A nanobody against the helical face of a VWFA domain

A helical surface rich in charged and polar side chains is an awkward thing to recognize. Its arginines and carboxylates are well served by water, and a binder must repay whatever solvation it takes away, through hydrogen bonds or close packing against their carbon stems. Such a site, with a leucine among its polar groups, occurs on the VWFA domain-containing protein of the zebra mussel, Dreissena polymorpha. The binder is a nanobody of 114 residues. All structures and changes in binding described here come from a computational model, and none is measured.

The target sequence is: MDLLVVTDLSASTTSAGLASVRTFLSEMVSRMSVNNRYTHVGNMAYARGVSTLMTLESGQFPDRVLRSLNSGFRISPFREVNTGFALHQACKVFTSYCRRHVEKRLLLITDEISSDTGLSRIQSEKLKAKGVRIIVIGSDVTEANQLASGPQYVFKINSYTNMPSLDAVLVAFK

The starting nanobody is: QVQLVESGGGLVQAGGSLRLSCAASGSISSIIQMGWYRQAPGKQRELVAAIFPSGYINYADSVKGRFTLSRDNAKNTVYLQMNSLKPEDTAVYYCNVLSDDFYWGQGTQVTVSS

Predicted complex (target, then binder):
């Protein structure tokens, strides 16, 4: 599969929360078959803007993916949570920078409601229309249900220090 | 700064065993993974085994059933028990810690003669 991880690291994110998400994602990637043939993992962080920390193409190398989850994976000085803008950038990835004949997954991780809710909904529908399965780890159940590809792809959290069961999230990728 | 001290490498005949140890010290804020990588001449560095805070251990397929990684949290130390060694296990073995970045030991040579 092609998996794009999209993580909200807005200014409200705590150091403990960042560490918890980093640990969760690092173990998740290590339990996948990340190689040139099977899983490619891209990595995006966002707040007001979007940073691409790992492309899907380079994300065939598991050590590079793990490094991207630490290098450049930093709390933004900006409080905006522009999930819609991040999903817009994800649409570009799944239009032009992905493998054509593999399953497409997007993992959205956020502990706040989007600052750009109208755009986030529009872009989520464009992603779904492209055949992208959207999995949401989020604090707002209403928004998570709007963005996710179905209720089985919604994982409610109260904060980043209480990430869901990794086993449960891994089932959502199957 | 993180310092990693490896020990236990050497020369062994095929079918033999070695035990590697690695102690981590210094400014370790949060350890995400700790374990071992190896690099054979002319090849890329590859994962051998790593342990995560949950206790999950990721083994390379080539070592499953032969190598066992264990951890002593009180000492920030990991041990790699290498059994049924093969000539293809010949490499420099590097201790690794992932925290805010990847940290590497100096490496210890393991040579398996046929």
């Amino acid at each position: 599969m092609d998996l794009l991880v999209v993580t909200d690291l807005s200014a409200s994110t705590t150091s403990a929360g960042l560490a918890s998400v980093r640990t969760f994602l690092s173990e998740m990637v290590s339990r996948m078959s990340v190689n040139n043939r099977y899983t490619h993992v891209g990595n995006m962080a966002y707040a007001r803007g979007v940073s691409t920390l790992m492309t899907l193409e380079s994300g065939q190398f598991p050590d590079r993916v793990l490094r991207s989850l630490n290098s450049g994976f930093r709390i933004s000085p900006f409080r905006e949570v522009n999930t819609g803008f991040a999903l817009h950038q994800a649409c570009k990835v799944f239009t032009s920078y992905c493998r054509r004949h593999v399953e497409k997954r997007l993992l959205l991780i956020t502990d706040e409601i989007s600052s750009d809710t109208g755009l986030s909904r529009i872009q989520s529908e464009k992603l779904k229309a492209k055949g992208v399965r959207i999995i949401v780890i989020g604090s707002d159940v209403t928004e998570a249900n709007q963005l996710a590809s179905g209720p089985q792809y919604v994982f409610k959290i109260n904060s980043y220090t209480n990430m869901p069961s990794l086993d449960a999230v891994l089932v959502a990728f199957k | 700064q993180v310092q990693l001290v490896e020990s236990g490498g050497g020369l062994v005949q095929a079918g033999g065993s070695l035990r590697l140890s690695c102690a981590a010290s210094g400014s370790i804020s949060s350890i995400i993974q700790m374990g071992w990588y190896r690099q054979a001449p002319g090849k890329q560095r590859e994962l051998v085994a790593a342990i995560f805070p949950s206790g999950y251990i990721n083994y390379a397929d080539s070592v499953k059933g032969r190598f066992t990684l264990s951890r002593d949290n009180a000492k920030n130390t990991v041990y790699l028990q290498m059994n049924s060694l093969k000539p293809e296990d010949t490499a420099v073995y590097y201790c690794n810690v992932l925290s805010d970045d990847f940290y590497w030991g100096q490496g210890t040579q393991v040579t398996v003669s046929s």

Residues are numbered sequentially along each chain, without an antibody numbering scheme. The nanobody initially meets two helical stretches of the target. Against the first, its I32 and P53 lie on T23, F52 and Y56 lie on E27, S54 hydrogen-bonds to E27, and N58 hydrogen-bonds to the backbone of S30. Against the second, framework residue Y37 hydrogen-bonds to target D63, while L98 and F102 supply hydrophobic contacts. Each candidate is made from the parent, the best design so far, and compared with it.

The first candidate combines Y56T in CDR2 with L98F in CDR3. In the parent, Y56 rests on target E27 and R31, and L98 on target N70. The variant is predicted to be a weaker binder. The model cannot place it reliably, so its contacts are unknown. Threonine may be too short to cover what the ring covers, or phenylalanine too bulky for its place.

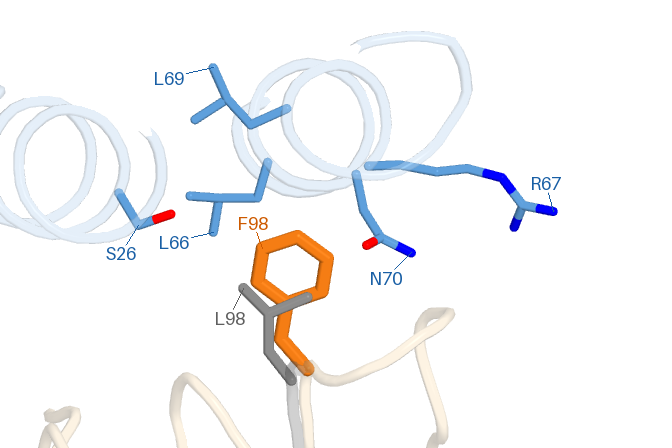
L98F beside target S26, L66, R67 and N70, with the old side chain in gray, the new one in orange and target residues in blue. In every panel, a dashed line is a polar contact in that particular model; the text counts only contacts that most of the models share.

F102L alters the CDR3 ring that lies against target L66 and R67. The replacement is computed to reduce affinity, and no dependable pose emerges. Since leucine is also hydrophobic, the position probably needs the reach or flat face of phenylalanine, which suits both a leucine and the stem of an arginine.

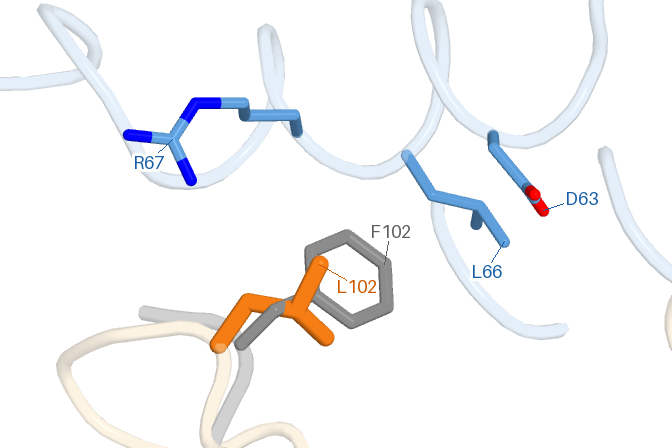
F102L, laid onto the parent's pose, near target D63, L66 and R67.

F52V concerns the CDR2 ring that covers target E27 and S30. In the model, it pushes binding downward. The pose is uncertain, but a short, branched valine presumably cannot span the turn of helix between these two residues.

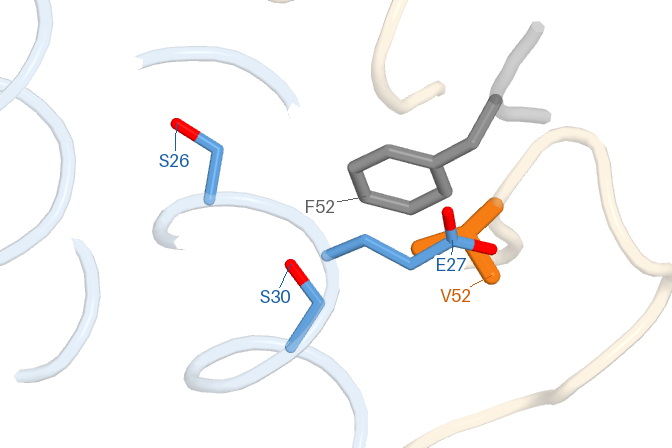
F52V with target S26, E27 and S30.

I32V in CDR1 is next paired with Y56N. I32 sits against target R22 and T23, and Y56 against E27 and R31. So edited, the nanobody is expected to bind less strongly. No trustworthy complex is obtained. Both replacements remove nonpolar surface, a plausible cost that cannot be divided between them.

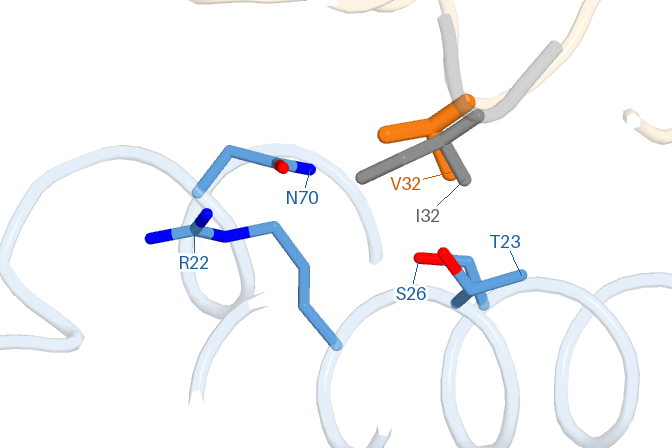
I32V with target R22, T23, S26 and N70.

L98K puts a charge in place of the leucine that touches target N70. Predicted affinity decreases relative to the parent. With no settled pose the cause is conjectural, but an ammonium group here may lose water without finding a partner, and target R67 is not far away.

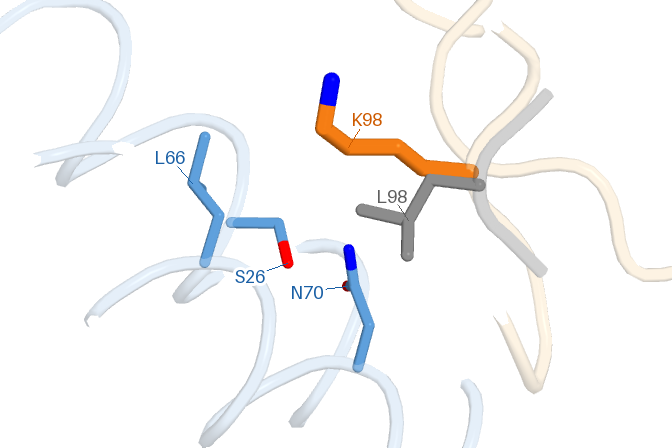
L98K with target S26, L66 and N70.

Y56W exchanges the phenol lying on target E27 and R31 for an indole. It yields a nanobody predicted to grip the target far more firmly, and this becomes the parent. W56 keeps both contacts and adds target S30. Elsewhere, L98 reaches target L66, F102 reaches D63, and the backbone of binder D100 hydrogen-bonds to that of target S71. The broader ring probably covers the glutamate and arginine stems more fully, and may help seat CDR3 as well.

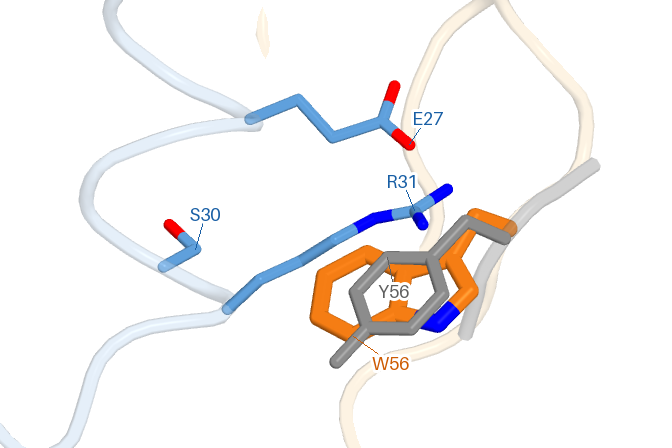
Y56W with target E27, S30 and R31.

The next candidate carries I32V and W56Y, changing the isoleucine on target R22 and T23 and the indole on E27, S30 and R31. Set against the parent, it is a weaker binder in the model. Y56 touches the same three residues, while V32 only grazes target R22, T23, S26 and N70. Undoing the favorable tryptophan replacement is the likeliest cause, although the valine's part is not isolated.

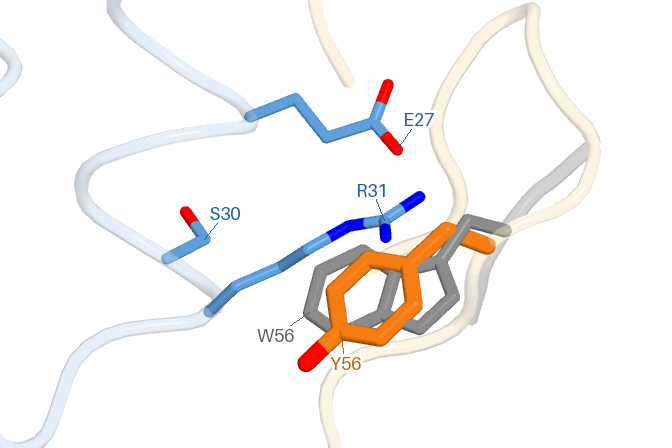
W56Y with target E27, S30 and R31.

F102Y adds a hydroxyl to the ring that now contacts target D63, L66 and R67. The computed effect is a large reduction in affinity. Y102 retains those neighbors and even hydrogen-bonds to D63, but binder I32 loses target R22, and the backbone bond between D100 and target S71 disappears. Accommodating the hydroxyl may shift the whole nanobody. A new hydrogen bond need not repay the disturbance it causes.

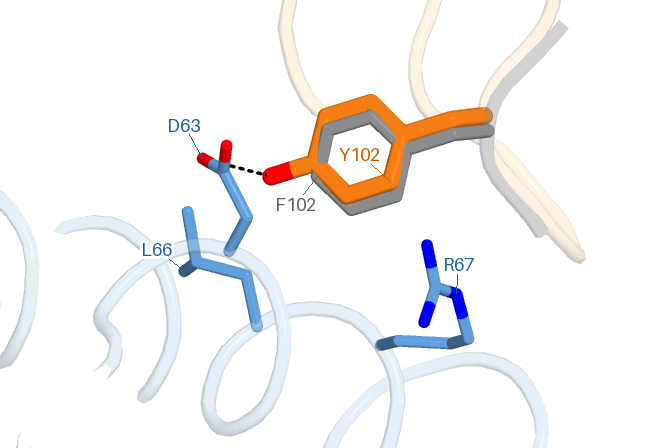
F102Y with target D63, L66 and R67.

S54Y and L98Y introduce two tyrosines, one for the serine bonded to target E27 and one for the leucine against target L66. Together they push modelled binding sharply downward. The complex has no well-defined arrangement. Loss of the serine's hydrogen bond and crowding by either ring are all possible explanations.

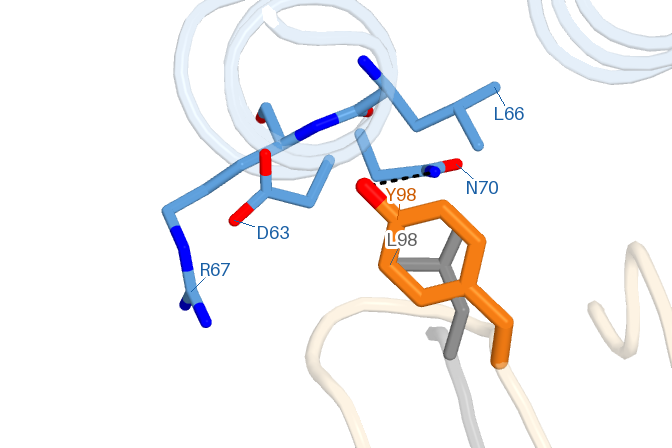
L98Y with target D63, L66, R67 and N70.

W56H and N58Y both fall in CDR2, where W56 covers target E27, S30 and R31 and N58 now only brushes S30. With this pair, the nanobody is expected to bind much less strongly. Its placement is unresolved. Histidine offers a smaller, more polar ring than the indole, which may account for the loss, but the tyrosine could also interfere.

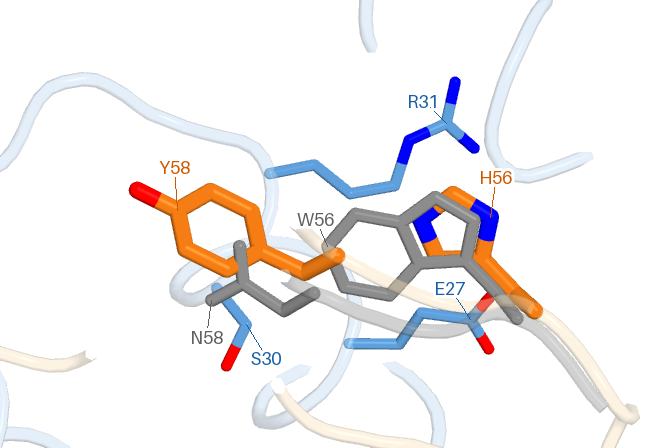
W56H and N58Y with target E27, S30 and R31.

I32L moves a branch point in the side chain that meets target R22 and T23. Calculated affinity decreases greatly, and the model finds no convincing pose. Because the two residues are isomers, shape is the likely issue: leucine branches farther from the backbone and may fit poorly against the helix or within its own loop.

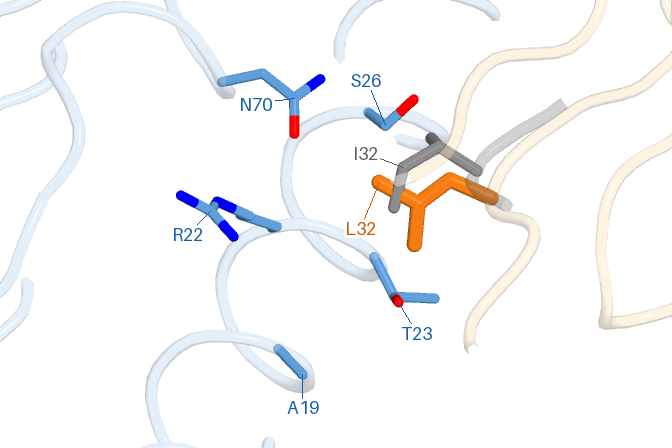
I32L with target A19, R22, T23, S26 and N70.

Another candidate joins I32V to S99K. I32 lies on target R22 and T23, whereas S99 in CDR3 scarcely reaches target N70. The resulting nanobody is predicted to grip more firmly, and both replacements pass into the new parent. V32 makes only light contact with target T23, S26 and N70, and K99 remains at the fringe of N70. These contacts do not explain the gain, and neither replacement can claim it alone.

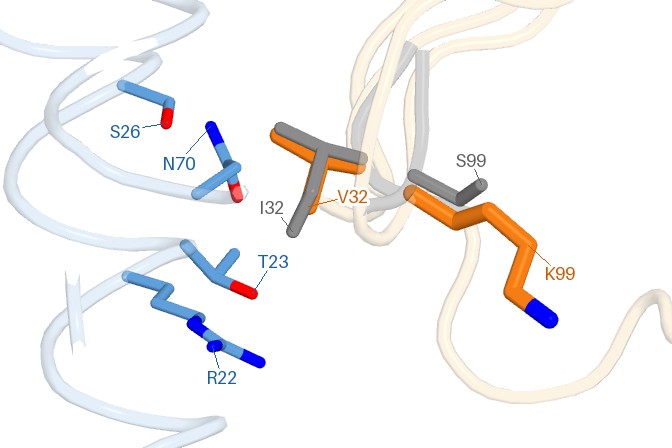
I32V and S99K with target R22, T23, S26 and N70.

N58S and K99L alter two peripheral residues, which skim target S30 and N70 respectively. This variant is computed to be a weaker binder than the parent. S58 and L99 touch the same neighbors just as lightly, so the contacts offer no explanation.

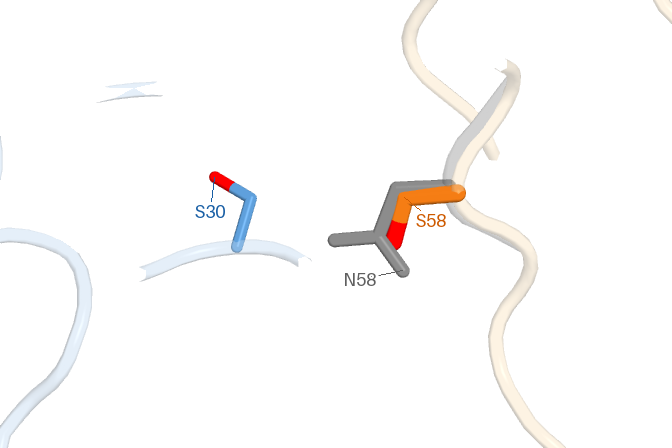
N58S with target S30.

W56H is then combined with D100Q. The indole spans target E27, S30 and R31, and D100 bonds to target S71 through its backbone. The pair is strongly affinity-reducing in the model. H56 keeps E27 and R31 but loses S30, which binder N58 now packs against and hydrogen-bonds at the backbone. Q100 preserves the bond to S71. Reduced ring coverage is a reasonable suspect, though removing the aspartate's charge may matter too.

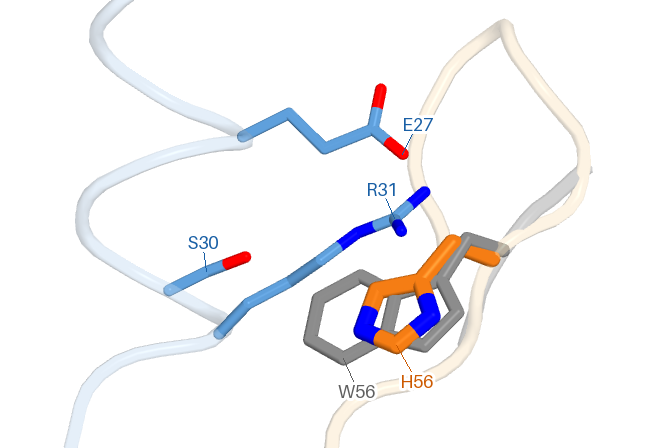
W56H with target E27, S30 and R31.

N58S by itself shortens the side chain at the edge of target S30. It pushes predicted binding downward. Serine still grazes S30, leaving the cause unclear, but this replacement could suffice to explain the earlier decline with N58S and K99L. A marginal contact does not make a residue dispensable.

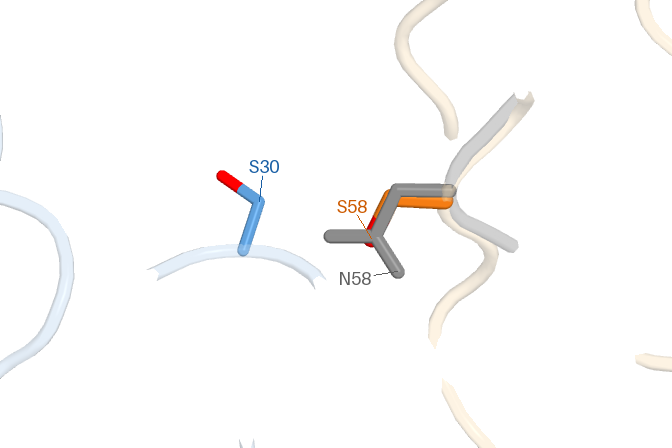
N58S with target S30.

W56Q and L98E put polar groups in place of the indole on target E27, S30 and R31 and the leucine on target L66 and N70. The edited nanobody is expected to bind far less strongly. No reliable pose results. Nonpolar surface is removed opposite both helices at once, and a carboxylate beside the target's leucine would probably be costly to bury.

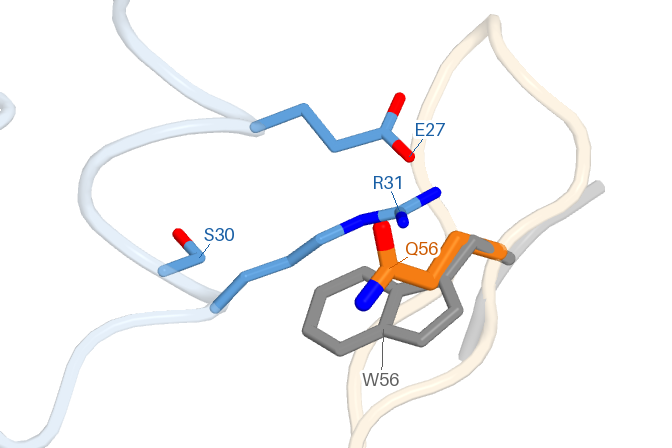
W56Q, laid onto the parent's pose, near target E27, S30 and R31.

Q33R in CDR1 is paired with L98I. Q33 lightly touches target S30 and L66, and L98 rests on L66 and N70. Predicted affinity increases over the parent, and both replacements are kept. R33 only brushes L66, I98 holds N70 without packing on L66, and binder V32 settles against target T23. A subtle reseating may be responsible, but the contacts give no clear reason and the two effects are not separated.

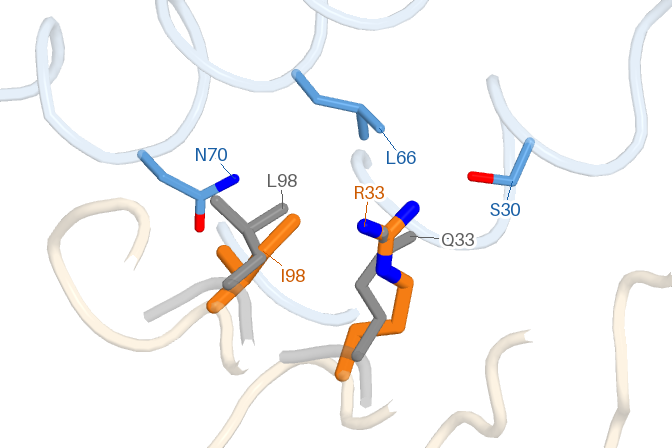
L98I and Q33R with target S30, L66 and N70.

This candidate is the best overall. It carries I32V, Q33R, Y56W, L98I and S99K, has a confidently modelled interface, and is predicted to bind far better than the starting nanobody.

Its sequence is: QVQLVESGGGLVQAGGSLRLSCAASGSISSIVRMGWYRQAPGKQRELVAAIFPSGWINYADSVKGRFTLSRDNAKNTVYLQMNSLKPEDTAVYYCNVIKDDFYWGQGTQVTVSS

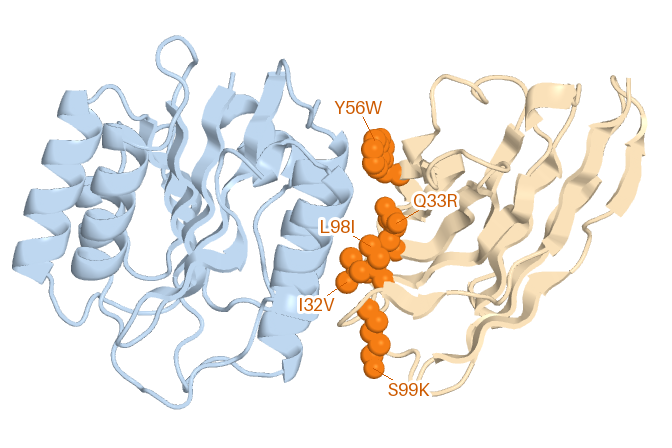
The final complex, with the target in pale blue, the nanobody in pale orange and side chains that differ from the start as orange spheres.

On the first helix, the predictions favor broad aromatic cover: binder W56 over target E27, S30 and R31, and F52 over S26, E27 and S30. Tryptophan at 56 is the only single replacement that improves modelled binding. Beside these rings, binder P53 rests on target T23, and position 32 meets R22 and T23, apparently best with a beta-branched residue, valine or isoleucine. On the second helix, they favor phenylalanine at 102 against target L66 and R67, and an aliphatic residue, isoleucine or leucine, at 98 against N70.

Polar links complete the modelled interface. Binder Y37 hydrogen-bonds to target D63 and S54 to E27, D100 pairs with S71 through the backbone, and D101 forms a salt bridge with R67, although their individual worth is untested. The predictions also favor keeping N58, and they accept R33 and K99 at the rim, each introduced only with a partner. They disfavor leucine at 32, valine at 52, and leucine or tyrosine at 102. Every candidate with a smaller residue at 56, or a charged or aromatic one at 98, also fares worse, though mostly alongside a second replacement. Polar as this site is, the model favors well-fitted nonpolar surfaces against it, with hydrogen bonds that leave their seating undisturbed.